The starting design was an 85-residue helical minibinder that lay against a polyketide cyclase from Bacillaceae, with its N-terminus tucked between the target's strands and a helix. All structures and outcomes here were computed rather than measured, so every effect on binding is a prediction.

Target sequence: MSQIFTETVTINAPLEEVWNYFINLEENAPNWMKGIQEMEKETTGEIHQGTNYLFHARGKRHSSTVTEFVPKAKVTLTSVQGNFQADYTYSFSSENTDYTKLTLNASCDARGMSRVFSPVIKMAIKKSDRDQVNLFKEAFLNRDQVRT

Starting binder sequence: MIEKEDVIRVMKGLLKNEKFQKFFQEKRKELRGYPKVYEEFIREREGMVAMAEAAADIDEADDDTDEEVEEVQEEYREILRRAMQ

In silico complex, binder last:
């Protein structure tokens, strides 16, 4: 896995509120994940390591798996598209009771493409998702005024 | 979430970019003393061209900024530097 980017935002809200908004992916992910139209947890019950999500992006069906889960601290979402794997690791920490720091680390592995294509893939991922944590912050802060 | 078409659009943009074209020519000259690295690097460019031609139905190419092109060039410099050691 090659690291692509790390981006951090500070959100003026308690950790528990930010965390609870994040893990409710079915309801909230379409508000902050660019290009996602719907998202569905494959199984009932609480999110945990191994939970699968099914979603549509640009008219195509995809899946993502929770490959790491540390309550109120870390979630890794892993997506596979053919030979292409992306890991998005979201880390949550509290600066104090009123502020949450959210960090996204994106990494990838692209089998079937030469290692030498990785700079192009990295650029594409950065252009697509580098702004995602800012979108999350905006969606969270405006959560009572959901746009569709 | 990144799609294959997004990668192709970025690739088409880089192939059209004048600064990136000059970068490849510069590296082609620099690698003459390293035949094995040279062959791999040339195969990379040929692969990019072939993939862009095979995806002719994707008309769009990304508008790449100078900063984005420089980041890609620096990634290639690091890959080549390691291969030449």

Binder M1 and I2 reached a hydrophobic site formed by target F55, F84, A124 and I125. Binder helices 1, 3 and 4 lay along the target helix from V116 to K127, and acidic side chains met the surrounding lysines and arginines. Each variant was compared with the baseline, the best design up to that point. Below, residues belong to the binder unless identified as the target's.

M11D replaced a helix 1 methionine that grazed target V120. When binding was evaluated, the edit was predicted to hurt it severely. The variant could not be placed reliably on the target. A charge in this nonpolar setting may have disturbed the interface or the binder's own core.

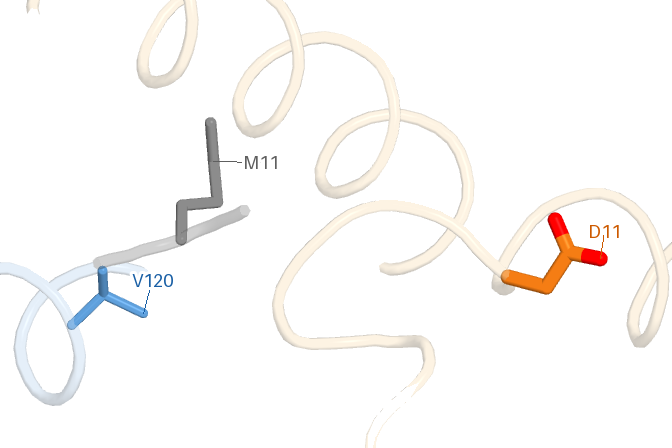
M11D near target V120, overlaid on the starting pose, with the old side chain gray, the new one orange and target residues blue. The close-ups each come from a single predicted structure, whose polar contacts are dashed; the description keeps to bonds found in a majority of the models.

E3T changed an N-terminal loop glutamate that formed a salt bridge with target R58. Once it was introduced, the modelled interaction strengthened greatly, and the variant became the baseline. T3 rested against target H62, M1 gained target M33 and L77, and the I2 backbone hydrogen-bonded to target Y88. The smaller, neutral residue probably let the terminus settle deeper.

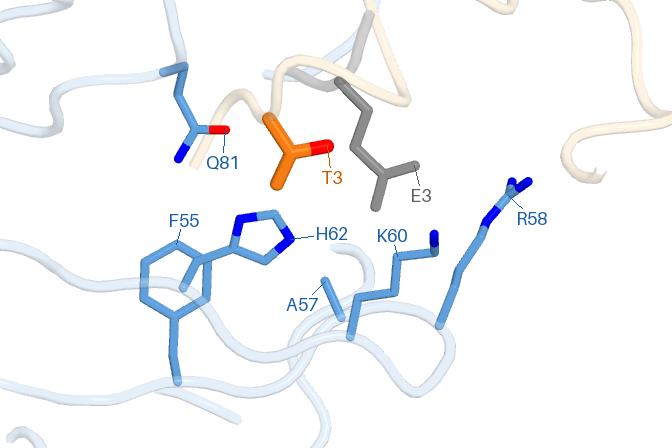
E3T among target F55, R58, K60, H62 and Q81.

K4G/E68R altered a helix 1 lysine that lay against target Q81 and a helix 4 glutamate that touched target M123 and paired with target K127. Benchmarked against the baseline, the variant ranked far lower for predicted binding. Both new residues made only faint contact. Glycine may have loosened the helix, and arginine put like charges together, but their effects could not be separated.

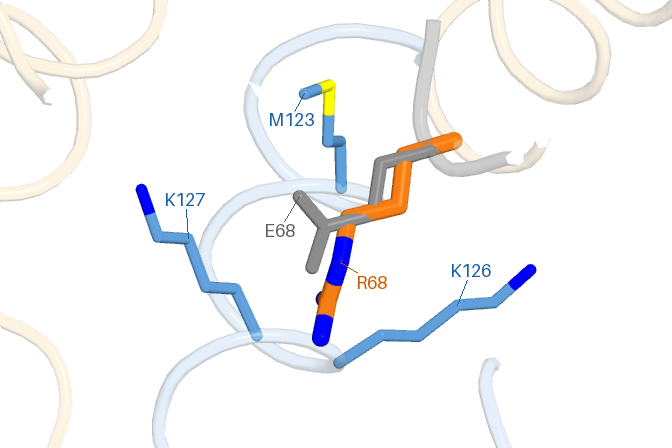
E68R beside target M123, K126 and K127.

I2V/K4I trimmed the loop isoleucine lodged among target F84, Y88, A124 and I125, and replaced the lysine beside target Q81. After these edits, the binder showed a gain in predicted affinity, and both were kept. V2 retained the backbone hydrogen bonds to target Y88 and D129, while I4 added contact with target F84. Either an easier fit or better cover of that aromatic ring could have been responsible.

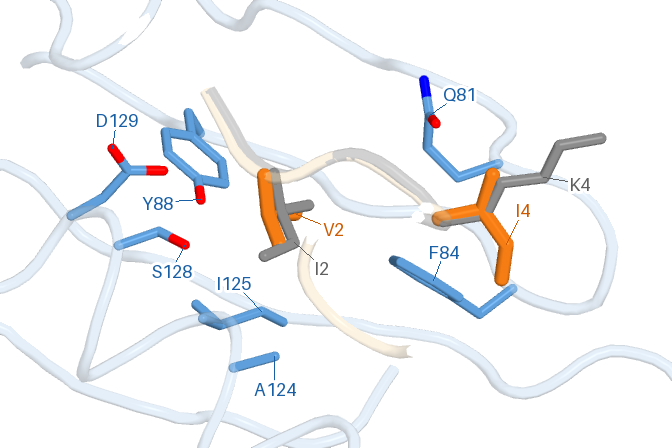
I2V/K4I with target Q81, F84, Y88, A124, I125 and D129.

V2L enlarged the valine that touched target F84, A124, I125 and S128. In the computed evaluation, it hurt binding. Leucine reached target A86 but lost the backbone hydrogen bond to target D129, suggesting that its bulk displaced the main chain.

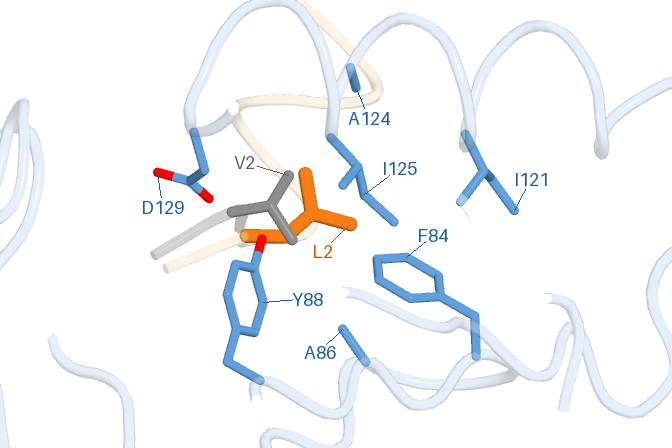
V2L among target F84, A86, Y88, I125 and D129.

E40G removed a helix 3 side chain that only brushed target V116. With glycine in place, the modelled interaction persisted essentially unaltered, and the edit was not kept. G40 had no lasting target contact, consistent with a peripheral position.

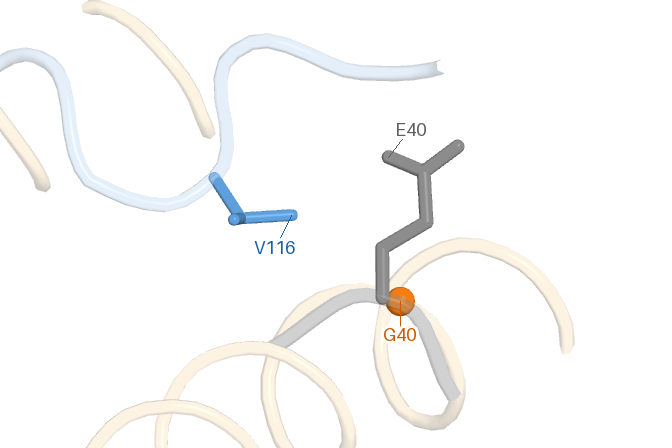
E40G near target V116.

V7L/R9Q changed two helix 1 residues, a valine against target F84 and A124 and an arginine close to the like-charged target R58. The variant ranked about equally with the baseline for predicted binding and was set aside. L7 added target V120 and I121, and Q9 hydrogen-bonded to target R58. These seemingly favorable contacts did not explain the lack of gain.

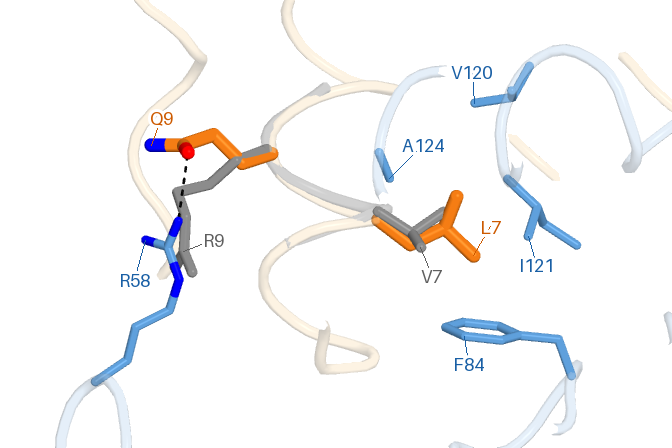
V7L/R9Q with target R58, F84, V120, I121 and A124.

M1G deleted the side chain nestled among target M33, F55, L77 and Y88. Afterward, the binder showed a loss in predicted affinity. G1 only skimmed the site, and V2 lost its backbone hydrogen bonds to target Y88 and D129. Methionine apparently both filled the pocket and positioned the neighboring backbone.

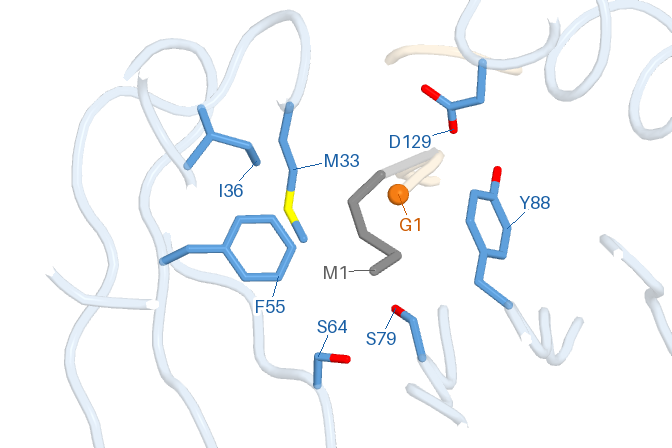
M1G among target M33, I36, F55, Y88 and D129.

E5F/V10F placed aromatic rings in helix 1, where E5 had touched target K60 and hydrogen-bonded to target H62, and V10 had met target V120, M123 and A124. On evaluation, the pair was predicted to hurt binding badly. Both rings made contact, but the bond to target H62 disappeared, as did the V2 backbone bond to target Y88. The added bulk may have shifted the helix and terminus.

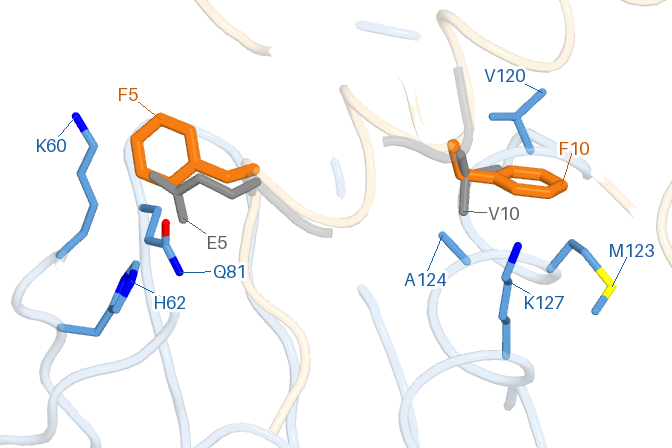
E5F/V10F with target K60, H62, V120, M123, A124 and K127.

D6L/E71D changed a helix 1 aspartate at the fringe of target A124 and S128, and a helix 4 glutamate salt-bridged to target K126. Once both were introduced, the modelled interaction weakened. L6 sat more firmly against the same neighbors, but D71 lost steady contact. The shorter acid probably could not reach the lysine, although either edit may have caused the decline.

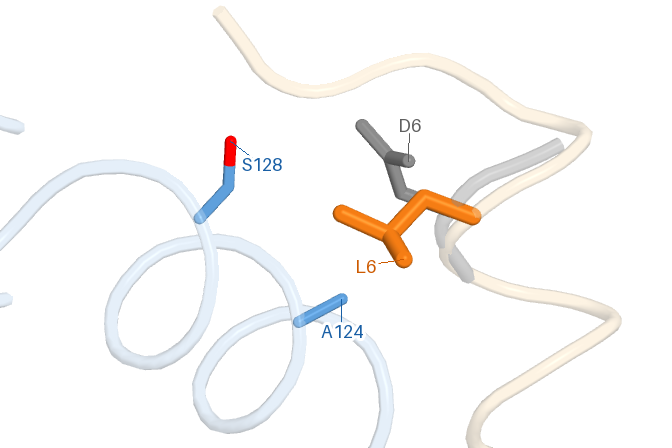
D6L beside target A124 and S128.

V2W/E75F replaced the valine enclosed by target F84, A124, I125 and S128, and a helix 4 glutamate that touched target P119 and paired with target K122. Against the baseline, this variant ranked far lower for predicted binding. W2 spread across the target's strands but lost the backbone bond to target Y88, and F75 gave up the salt bridge. Crowding, the lost charge pair, or both likely outweighed the added contact.

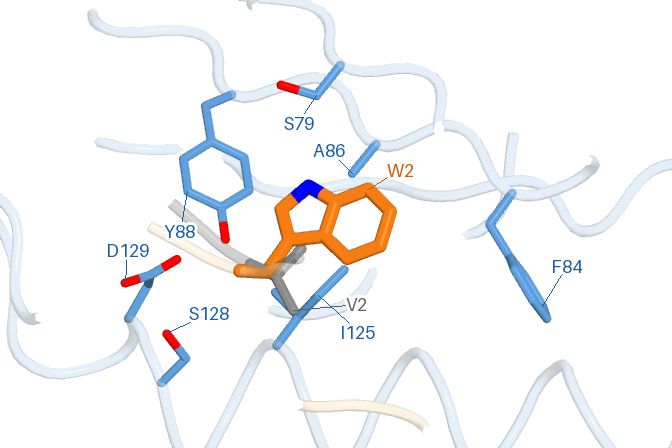
V2W among target S79, F84, A86, Y88, I125 and D129.

Y76N shortened a helix 4 tyrosine lying over target V116 and P119. After the edit, predicted affinity fell below the baseline. Asparagine scarcely reached either residue, suggesting that this nonpolar patch needed the broad face of the ring.

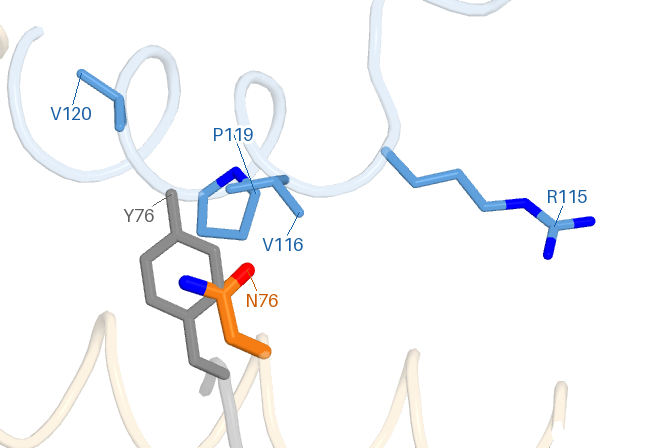
Y76N near target R115, V116, P119 and V120.

D62E/D64L altered the loop before helix 4, where D62 touched target K127, and D64 formed a salt bridge with that lysine and touched target M123. When evaluated, the pair helped predicted binding and joined the baseline. E62 took over the salt bridge, L64 lay against the same lysine, and E68 and E71 gained contact with target M123. The combination may have suited both the charged tip and the hydrocarbon stem of lysine, though neither edit was tested alone.

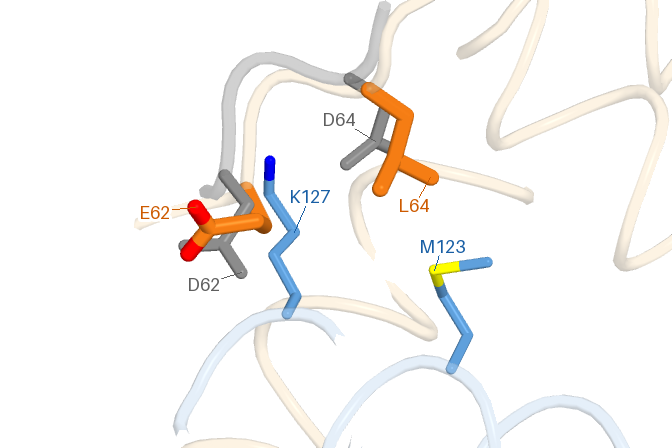
D62E/D64L with target M123 and K127.

E44I replaced a helix 3 glutamate resting on target V116. Once isoleucine was introduced, the modelled interaction strengthened, and the edit was carried forward. I44 touched the same valine, so the gain probably came from matching a nonpolar surface without having to strip water from a carboxylate.

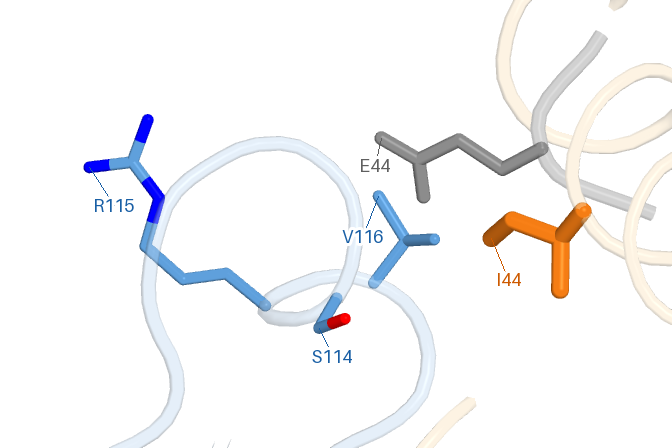
E44I beside target S114, R115 and V116.

D63H changed a loop residue whose backbone hydrogen-bonded to target K127. The variant ranked roughly level with the baseline for predicted binding and was not adopted. H63 made the same bond, which presumably depended little on the side chain.

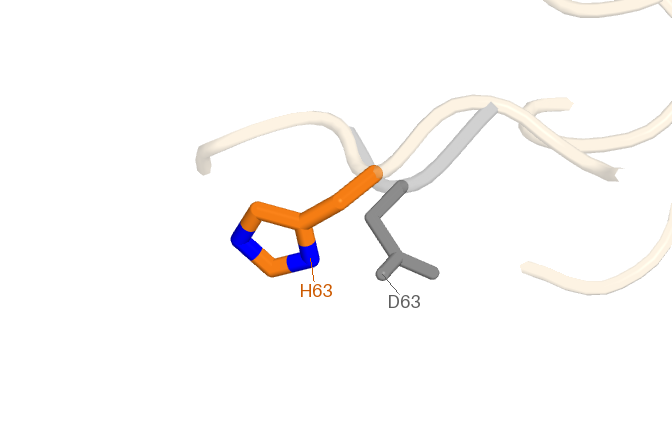
D63H, with no target residue near enough to be drawn.

M51L exchanged a helix 3 methionine in contact with target F117. Afterward, predicted affinity was about on par with the baseline, which stayed as it was. Leucine met the same ring and seemed an equivalent nonpolar partner.

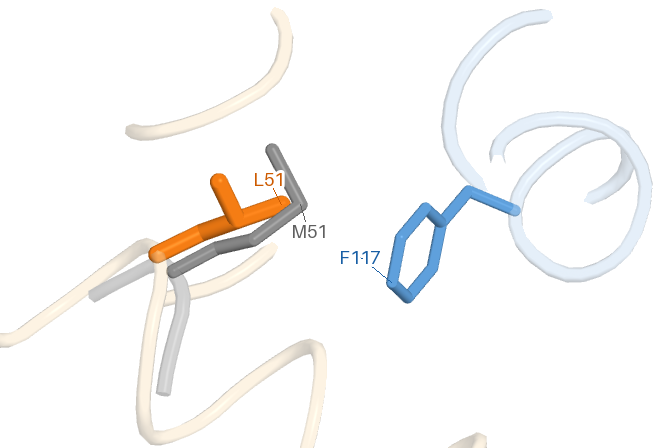
M51L against target F117.

M11V/V72L shortened the helix 1 methionine, by then touching target F117 and V120, and lengthened a helix 4 valine on target M123. In the computed evaluation, the pair neither helped nor hurt binding appreciably and was not kept. V11 held only target V120, while L72 added target P119 and V120. The loss and gain may have cancelled.

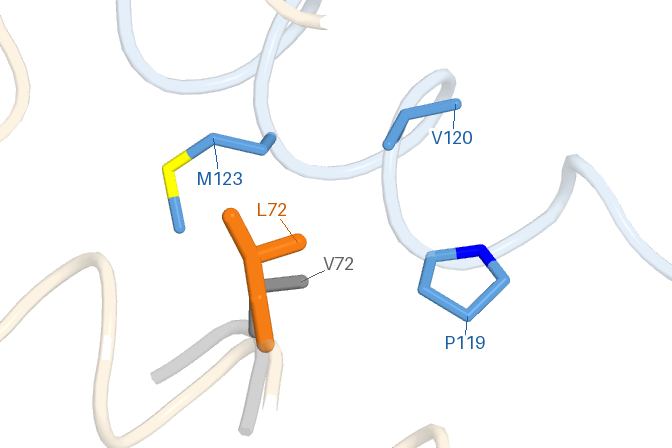
V72L with target P119, V120 and M123.

The best design overall carried I2V/E3T/K4I/E44I/D62E/D64L. It ranked far above the start for predicted binding, and its interface was modelled with confidence.

Final binder sequence: MVTIEDVIRVMKGLLKNEKFQKFFQEKRKELRGYPKVYEEFIRIREGMVAMAEAAADIDEAEDLTDEEVEEVQEEYREILRRAMQ

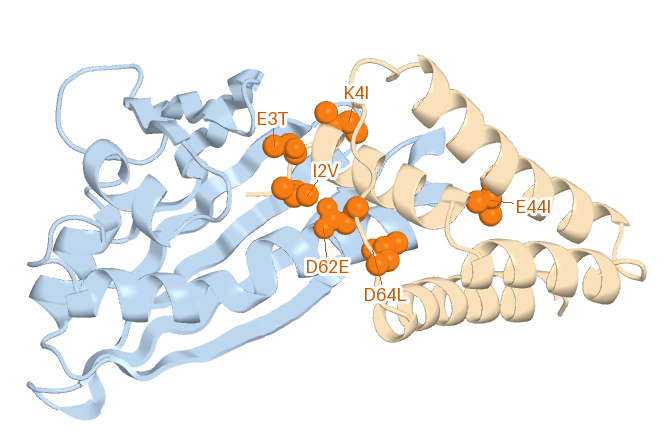
The final complex, with the target pale blue, the binder pale orange and side chains that differ from the start as orange spheres.

Against this target, the predictions favored a closely fitted N-terminus: methionine at binder position 1 in the pocket of target M33, F55, L77 and Y88, a compact valine at 2 with its backbone bonded to target Y88 and D129, and threonine rather than glutamate at 3. Isoleucine at 4, favored together with that valine, covered target F84. Along the target helix, they favored nonpolar side chains at binder positions 7, 10, 11, 44, 51 and 72, with tyrosine at 76. The best design also met target K127, K126 and K122 with glutamates at binder positions 62, 68, 71 and 75, and laid leucine 64 against target K127.

The predictions argued against removing the side chain at position 1, enlarging the valine at 2, placing an acid at 11 or 44, or shrinking 76 to a small polar residue. Less certainly, because the edits came in pairs, they disfavored glycine at 4, aromatic bulk at 5 and 10, leucine at 6, and reversing, shortening or removing the acids of helix 4. Added contact alone did not ensure a predicted gain, and every variant that gave up a backbone hydrogen bond at position 2 ranked lower.